# Reading the interface between a minibinder and a DUF86 protein

The target is a DUF86 domain-containing protein from Sphingobium, or possibly one domain of it.

Target sequence: MRIADRDANRLELILQLIADIERRLATMTIEMFLADRDERDLTAYRLATIGEETRQLSDALKNRHDLPWIQIYGMRNVVFHDYVSVDPDLIWGVAKSRLAALEAMCRAELDQHPS

The starting design, a 78-residue helical minibinder: MISKEEALAEILAIMKSPDAGDREFGFFLYNLFKGIMEGDKMTKAHKKEAKEEAAKHPKYGDFAESLFELLLYVQENR

A model of the two together, with the target as the first chain:
């Protein structure tokens, strides 16, 4: 499989996960989120998957964009934090406010590189 | 040069700070540290992001500089 095909597959998965997070959280307050362990676990899983898929994107793709890559990759650490408990407020904050730039990048790349 | 163990200990201490901004910065440093230890590359974009984030937390400036030196050394010697 070509590098561009692998990138496209990852971009599509990232967009799907972002949309899934946004759909689940659209009518939820932070208080509802903190009270619902299933939603916290599901959102953390989706964020962690987004972080790892983004890390695996090609260097050529990443070099085209000025994104906060360390913070984006770091989403993979929200599920299994080796030395401290994951802060539920961090999960909420990332999910509600830090995905828009990544989403825009994914859409721009897929528009420029249709299969 | 600061050791990996000393760097991690300080990062974890920052992540336990009573100040929320410090805890967020500590998590940023942890993500950077773990990424390099797992084989990620300190790219031009990563260096820019780390410099910008460290500038927001001047009380950790000396530590951040020591940490970046360690991480570049680790990258070059693996």
């Amino acid at each position: 499989m070509r590098i561009a095909d692998r990138d496209a597959n990852r971009l599509e998965l990232i967009l799907q996960l972002i949309a899934d997070i946004e759909r689940r959280l659209a009518t939820m307050t932070i208080e509802m989120f903190l009270a619902d362990r299933d939603e916290r676990d599901l959102t953390a899983y989706r964020l962690a998957t987004i972080g790892e898929e983004t890390r695996q994107l090609s260097d050529a793709l990443k070099n085209r964009h000025d994104l906060p890559w360390i913070q984006i990759y770091g989403m993979r650490n929200v599920v299994f934090h080796d030395y401290v408990s994951v802060d539920p407020d961090l999960i909420w904050g990332v999910a509600k406010s830090r995905l828009a730039a990544l989403e825009a990048m994914c859409r721009a790349e897929l528009d420029q590189h249709p299969s | 040069m600061i050791s990996k163990e000393e760097a991690l200990a300080e990062i974890l201490a920052i992540m336990k700070s009573p100040d929320a901004g410090d805890r967020e910065f500590g998590f940023f440093l942890y993500n950077l540290f773990k990424g390099i230890m797992e084989g990620d590359k300190m790219t031009k974009a990563h260096k820019k992001e780390a410099k910008e984030e460290a500038a927001k937390h001047p009380k950790y400036g000396d530590f951040a500089e020591s940490l970046f030196e360690l991480l570049l050394y680790v990258q070059e010697n693996r």

The site is largely helical, with loops alongside. The target offers nonpolar surface at Ile70 and Tyr73 and at Val78, Leu90 and Val94, among charged residues such as Arg55, Arg76, Asp82, Asp87 and Asp89.

All structures and binding outcomes here are computed predictions, not measurements. Each variant is made from the best design so far, called the parent, and is compared with it. Substitutions are always in the binder.

## Helix 2 and the adjoining loop

For the glutamate 24 to methionine variant, predicted affinity for the target stays about level with the parent's. In binder helix 2, Glu24 only grazes target Arg98, whereas methionine rests against target Leu90. Elsewhere, binder Glu49 gains a hydrogen bond to target Gln71, but some packing against target Tyr83 and His81 is lost, so the changes may cancel. The parent is kept.

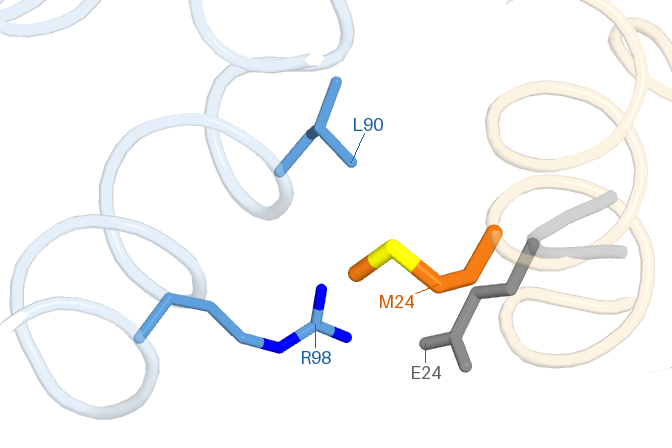
Glutamate 24 to methionine, with the old side chain in gray, the new one in orange, and target Leu90 and Arg98 in blue. Only one of the repeated predictions is pictured each time, with dashes for its possible hydrogen bonds; the text follows the consensus of the predictions, so the two can differ.

The predicted outcome of aspartate 40 to tyrosine is a large gain in binding. From the loop after helix 2, Asp40 forms salt bridges with target Arg55 and Arg76. Tyrosine gives these up and lies against target Arg55, Ile70 and Tyr73, while binder Asn31 and the backbone of Phe28 gain hydrogen bonds to target Gln71. Exposed salt bridges compete with water, so covering nonpolar surface with a ring is plausibly the better bargain. This variant becomes the parent.

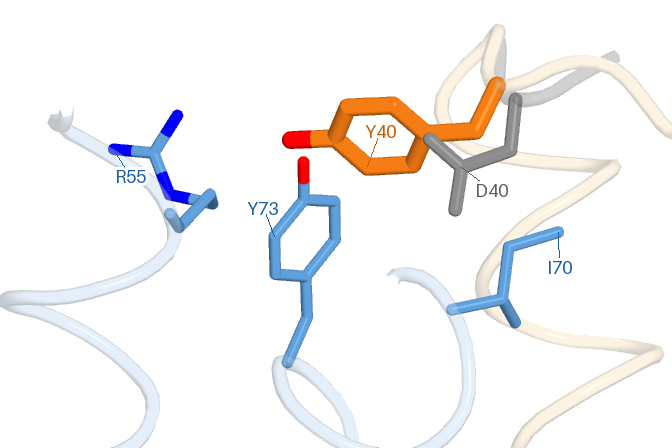
Aspartate 40 to tyrosine beside target Arg55, Ile70 and Tyr73, with the old binder laid onto the new pose.

The tyrosine 40 to asparagine variant is modelled to bind far less tightly than the parent. The small amide merely brushes target Arg76, and both the ring's packing and the new hydrogen bonds to target Gln71 disappear. Asparagine resembles an uncharged aspartate, which suggests that tyrosine does more than remove a charge. Tyr40 stays.

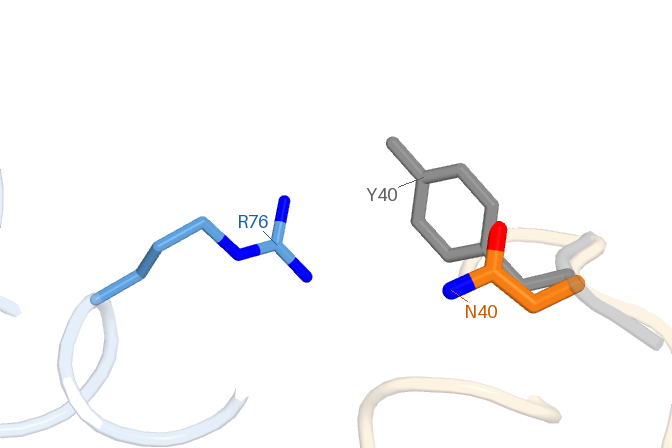
Tyrosine 40 to asparagine near target Arg76, with the old binder laid onto the new pose.

With tyrosine 40 to glutamine and glutamate 49 to glutamine together, predicted affinity falls. Gln40 keeps contact with target Tyr73 but loses Arg55 and Ile70, while binder position 49, in helix 3, hardly reaches target Pro68 in either form. Lost packing in the loop is a likely cause, though this pair cannot separate the effects. Neither substitution is kept.

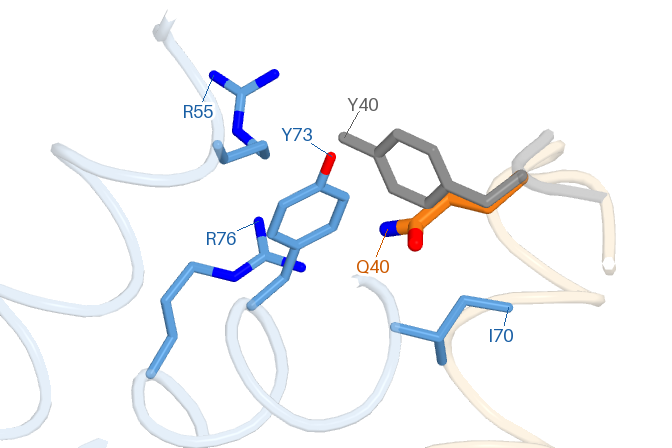
Tyrosine 40 to glutamine among target Arg55, Ile70, Tyr73 and Arg76.

## Helices 1 and 2 along the target surface

The computed outcome of methionine 15 to lysine is a large loss of binding. Met15, in binder helix 1, has no consistent target contact in the parent, and the lysine variant cannot be placed reliably on the target, so contacts do not explain the result. A charge here might disturb the binder's own packing. Met15 remains.

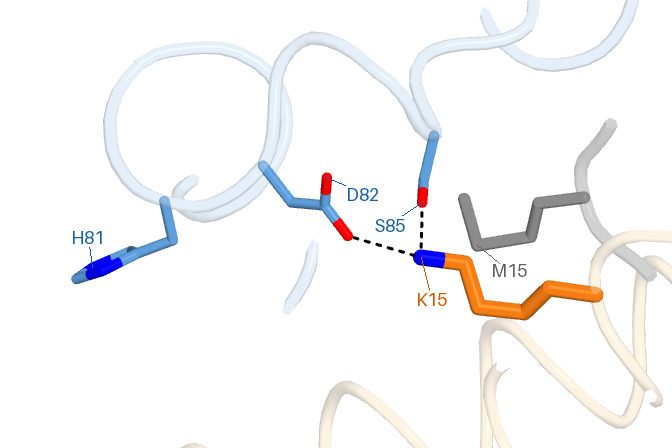
Methionine 15 to lysine, with target His81, Asp82 and Ser85.

The arginine 23 to tyrosine variant is expected to bind far less tightly than the parent. Arg23, in binder helix 2, forms salt bridges with target Asp87 and Asp89. The variant has no trustworthy bound arrangement from which to read new contacts, but a neutral ring cannot supply that charge pairing, which may account for the loss. Arg23 is retained.

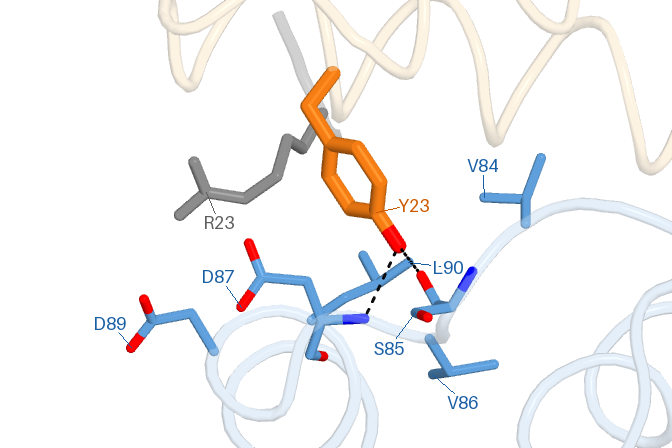
Arginine 23 to tyrosine, with target residues including Asp87, Asp89 and Leu90.

For phenylalanine 27 to leucine with tyrosine 30 to leucine, predicted affinity drops. In binder helix 2, Phe27 lies against target Asn77, Val78 and Leu90, while Tyr30 meets target Asn77 and His81 and hydrogen-bonds to Asp82. Leu27 retains only the Leu90 contact, and Leu30 scarcely reaches Asn77. Leucine is smaller and has no hydroxyl, so greasiness alone seems insufficient, although either substitution could dominate. Both rings stay.

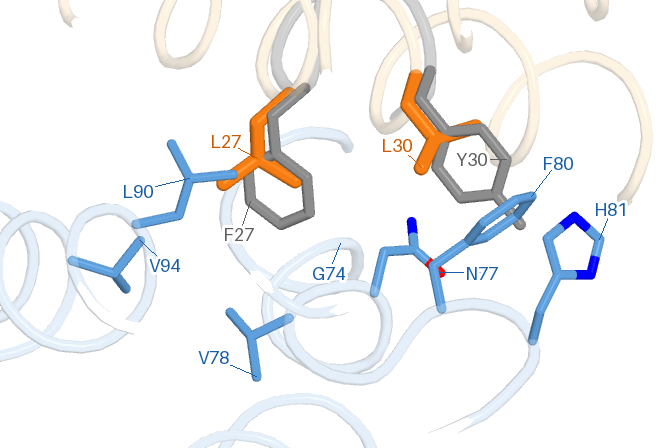
Phenylalanine 27 and tyrosine 30 to leucine, with target residues including Asn77, Val78, His81 and Leu90.

## The binder loop and helix 1

The modelled outcome of tyrosine 40 to aspartate with lysine 41 to tyrosine is a loss of binding. Asp40 trades the ring's packing for a salt bridge to target Arg76. Binder Lys41 only skims target Ile70, and Tyr41 finds no lasting partner. The binder also shifts and loses its hydrogen bonds to target Gln71. A ring one position along apparently cannot stand in for Tyr40, and the parent is unchanged.

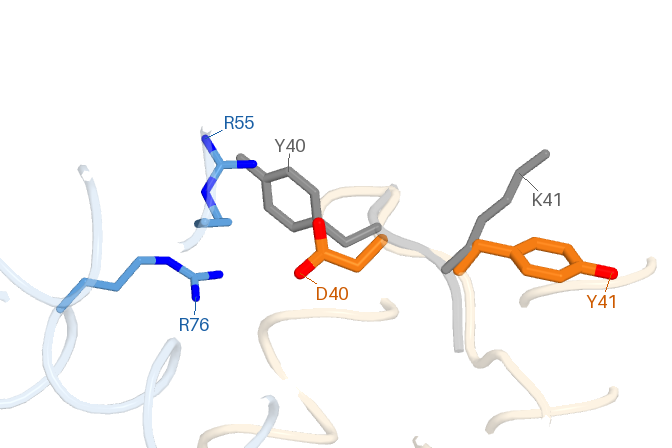
Tyrosine 40 to aspartate and lysine 41 to tyrosine with target Arg55 and Arg76, the old binder laid onto the new pose.

The lysine 16 to arginine variant is predicted to bind about as tightly as the parent. Lys16, in binder helix 1, grazes target Val84, and arginine makes no persistent contact. Exchanging positive side chains at the edge of the interface seems to matter little, and Lys16 stays.

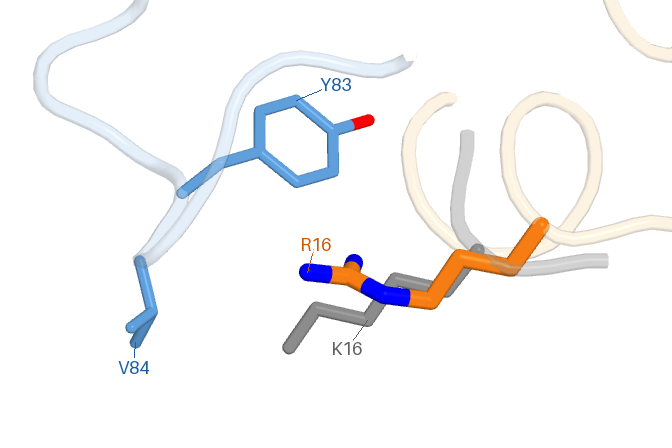
Lysine 16 to arginine near target Tyr83 and Val84.

With leucine 12 to isoleucine and tyrosine 40 to isoleucine, computed affinity holds roughly level. In binder helix 1, Ile12 keeps leucine's contact with target Val84 and adds Tyr83. In the loop, Ile40 loses target Arg55 but still covers Ile70 and Tyr73. A nonaromatic hydrophobic residue may therefore serve at position 40, unless Ile12 is masking a cost. Neither is carried forward.

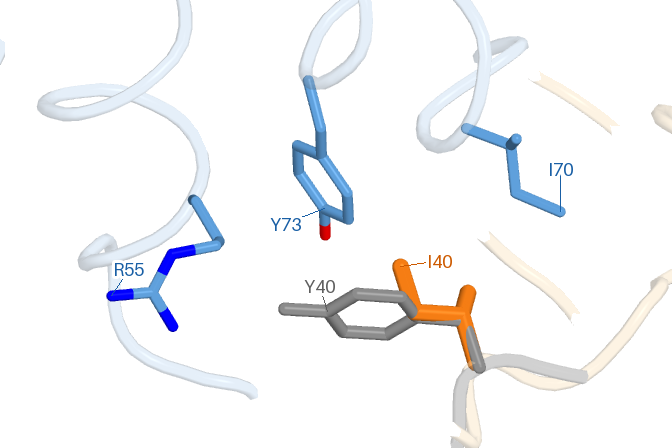
Tyrosine 40 to isoleucine beside target Arg55, Ile70 and Tyr73.

The predicted outcome of lysine 16 to leucine is a loss of binding. Leucine settles against target Val84, which lysine only brushes, and binder Tyr40 gains a hydrogen bond to target Arg55, while binder Arg23 loses its packing against target Asp87. These contacts do not clearly explain the loss. Since arginine is tolerated, position 16 may prefer a positive or water-friendly side chain. Lysine is kept.

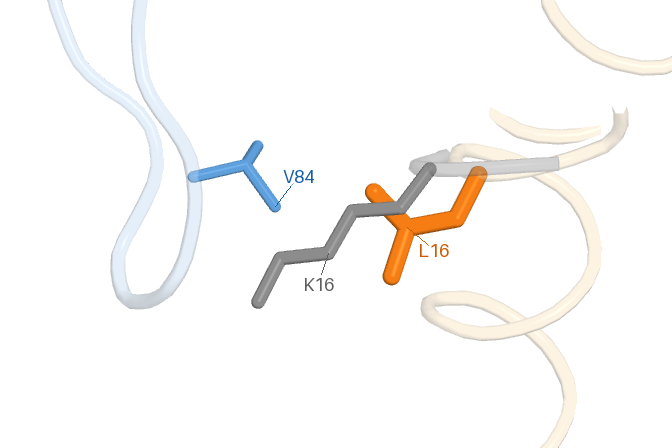
Lysine 16 to leucine beside target Val84.

## Around target Ile70

The leucine 32 to phenylalanine variant is modelled to bind about as tightly as the parent. Leu32, in binder helix 2, lies just within reach of target Ile70 and Gln71, and the larger ring makes fuller contact with Ile70. That contact brings no evident benefit, so the parent stands.

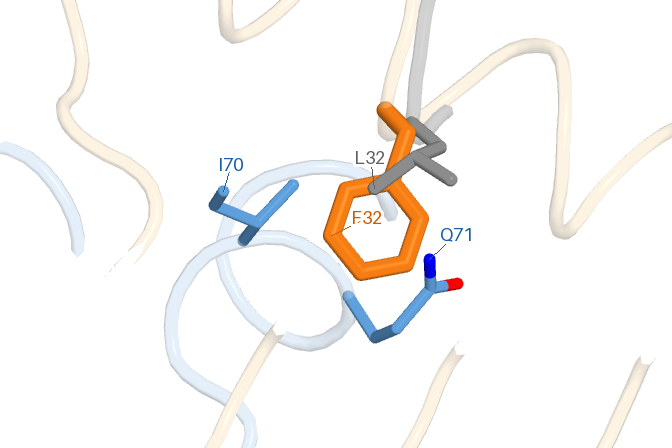
Leucine 32 to phenylalanine with target Ile70 and Gln71.

For the histidine 46 to threonine variant, predicted affinity rises sharply. His46, in binder helix 3, has no stable target contact, and threonine only lightly meets target Leu67, Pro68, Trp69 and Ile70. Nearby, however, binder Ala45 now rests on target Pro68, and binder Tyr40 hydrogen-bonds to target Arg55. The smaller side chain may let its neighbors seat better. This variant, carrying Tyr40 and Thr46, becomes the parent.

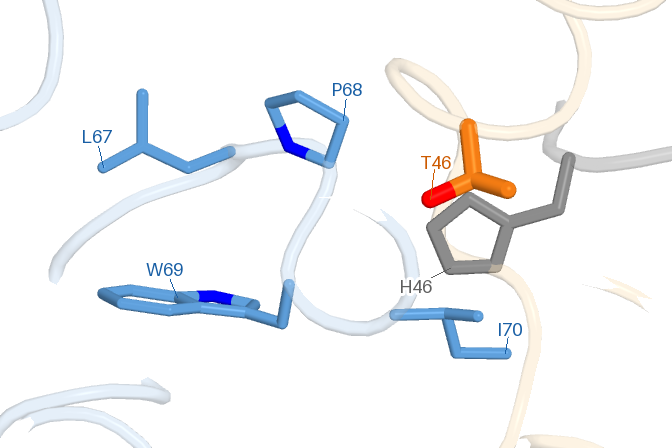
Histidine 46 to threonine beside target Leu67, Pro68, Trp69 and Ile70.

## From target Asp87 and Leu90 across to the binder loop

The expected outcome of arginine 23 to glutamine is a large loss of binding. The salt bridges to target Asp87 and Asp89 give way to a glancing contact with Asp87. The binder shifts, and its Tyr30 loses both packing and a hydrogen bond with target Asp82. Glutamine and tyrosine differ in shape but are both neutral, which points to the positive charge as an anchor. Arg23 stays.

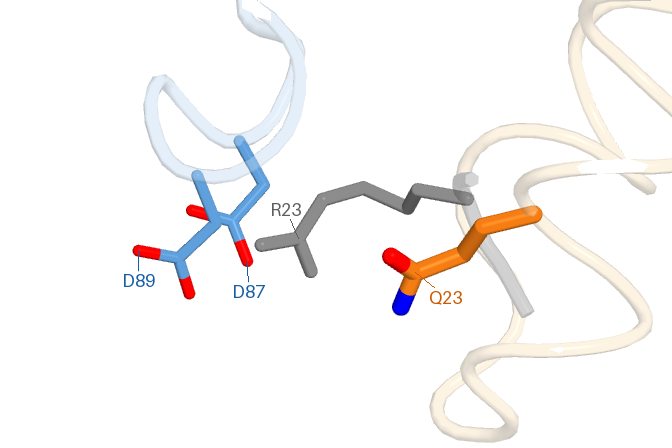
Arginine 23 to glutamine with target Asp87 and Asp89.

Made on the present parent, the glutamate 24 to methionine variant is again predicted to bind about as tightly. Glutamate only skims target Leu90, whereas methionine lies across Leu90, Gly93 and Val94. Binder Lys34 loses a salt bridge to target Asp82, perhaps offsetting that packing. The variant is set aside.

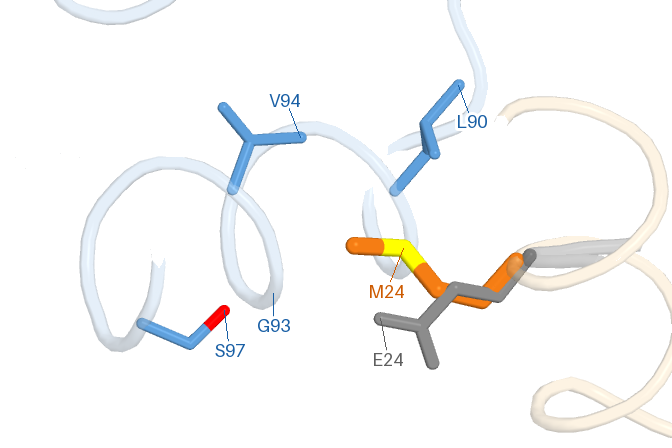
Glutamate 24 to methionine with target Leu90, Gly93, Val94 and Ser97.

For threonine 43 to serine, modelled affinity stays about level. Both versions of this binder loop residue hydrogen-bond to the backbone of target Leu67. They share a hydroxyl, and threonine's extra methyl group appears dispensable. The parent keeps Thr43.

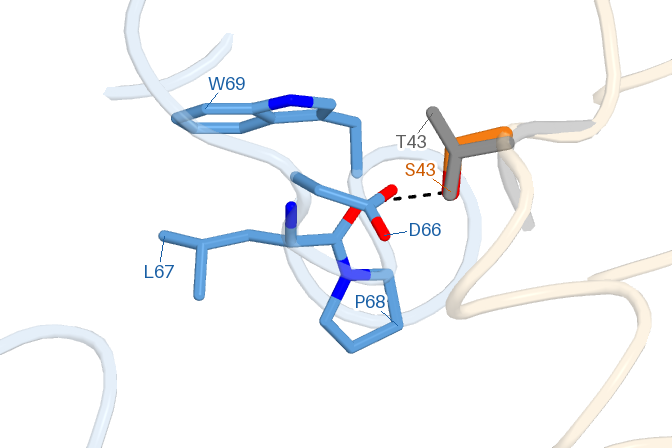
Threonine 43 to serine beside target Asp66, Leu67, Pro68 and Trp69.

The computed outcome of phenylalanine 27 to methionine with tyrosine 30 to histidine is a large loss of binding. The parent's rings together cover target Asn77, Val78, His81, Asp82 and Leu90. In the shifted complex, both replacements meet target Tyr83 instead, Met27 by packing and His30 by a hydrogen bond, and binder Arg23 loses its salt bridges. As a pair, the original rings seem to hold helix 2 in register, and both are retained.

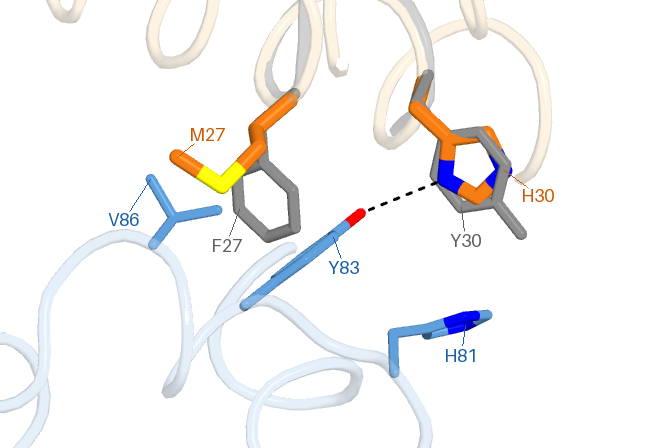
Phenylalanine 27 to methionine and tyrosine 30 to histidine with target His81, Tyr83 and Val86, the old binder laid onto the new pose.

The tyrosine 40 to glutamine variant is predicted to bind less tightly than the parent. Glutamine still reaches target Ile70 and Tyr73 but loses the packing and hydrogen bond with Arg55. This time the substitution stands alone, so the loss belongs to it. Isoleucine reaches the same residues in a variant that holds level, hinting that a polar amide covers this patch less well. Tyr40 remains.

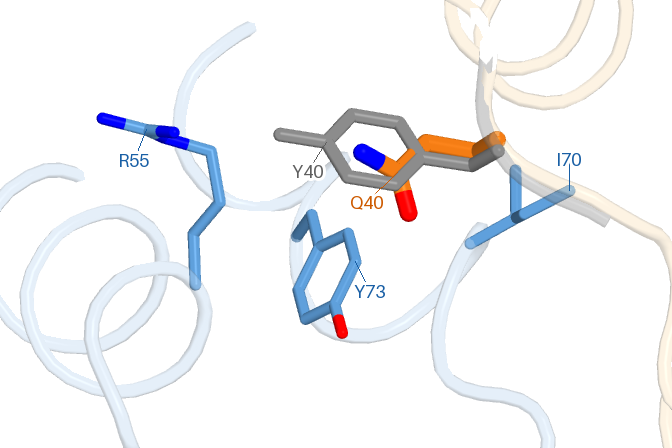
Tyrosine 40 to glutamine beside target Arg55, Ile70 and Tyr73.

For glutamate 24 to methionine with phenylalanine 68 to lysine, predicted affinity rises. Met24 again replaces a faint contact with packing across target Leu90, Gly93 and Val94. Binder position 68, in helix 4, has no regular target contact before or after. Met24 alone makes no real difference on this parent, so Lys68 appears to contribute, by itself or in combination, though the contacts do not show how. Both substitutions are kept.

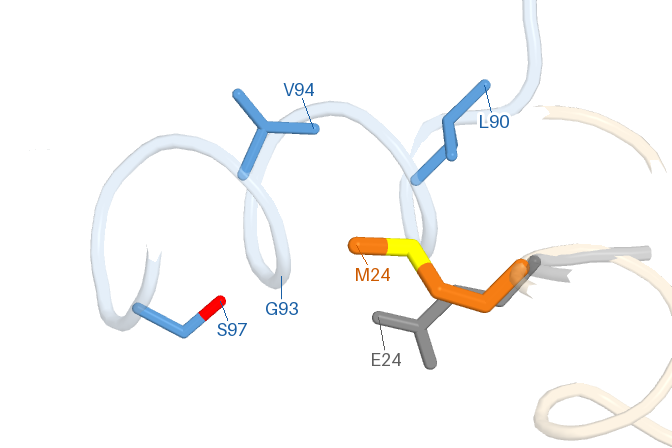
Glutamate 24 to methionine beside target Leu90, Gly93, Val94 and Ser97.

## The whole interface

The best design overall carries glutamate 24 to methionine, aspartate 40 to tyrosine, histidine 46 to threonine and phenylalanine 68 to lysine. It is predicted to bind far better than the starting design, and its interface is modelled with confidence.

Final sequence: MISKEEALAEILAIMKSPDAGDRMFGFFLYNLFKGIMEGYKMTKATKKEAKEEAAKHPKYGDFAESLKELLLYVQENR

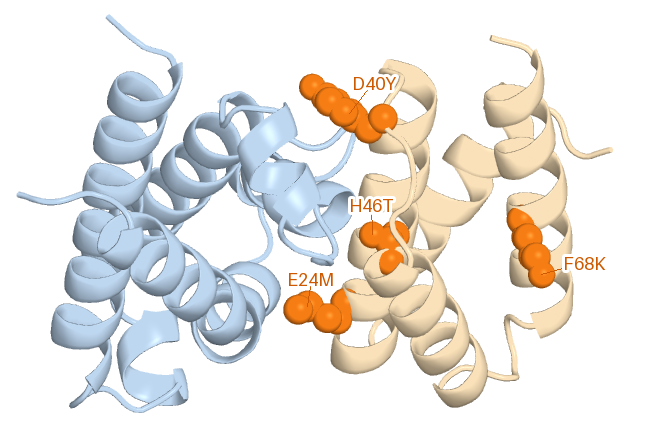
The final complex, with the target in pale blue, the binder in pale orange, and side chains that differ from the start as orange spheres.

The predictions favor a binder that engages this target mainly through helix 2 and the following loop. On the helix, they favor arginine at position 23, opposite target Asp87 and Asp89, and the aromatic pair Phe27 and Tyr30 over target Asn77, Val78, Asp82 and Leu90. In the loop, they favor a bulky, largely nonpolar residue at position 40 against target Ile70 and Tyr73, with tyrosine best supported and also reaching Arg55. Threonine is preferred to histidine at binder position 46, either small hydroxyl residue serves at 43, and Met24 is favored in company with Lys68. Binder Asn31, Lys34 and Glu38 add polar contacts whose individual worth is untested.

The predictions argue against neutralizing binder position 23, replacing both rings at 27 and 30, or putting aspartate or an amide at 40. They also disfavor lysine at 15 and leucine at 16, where even residues with little direct target contact can matter.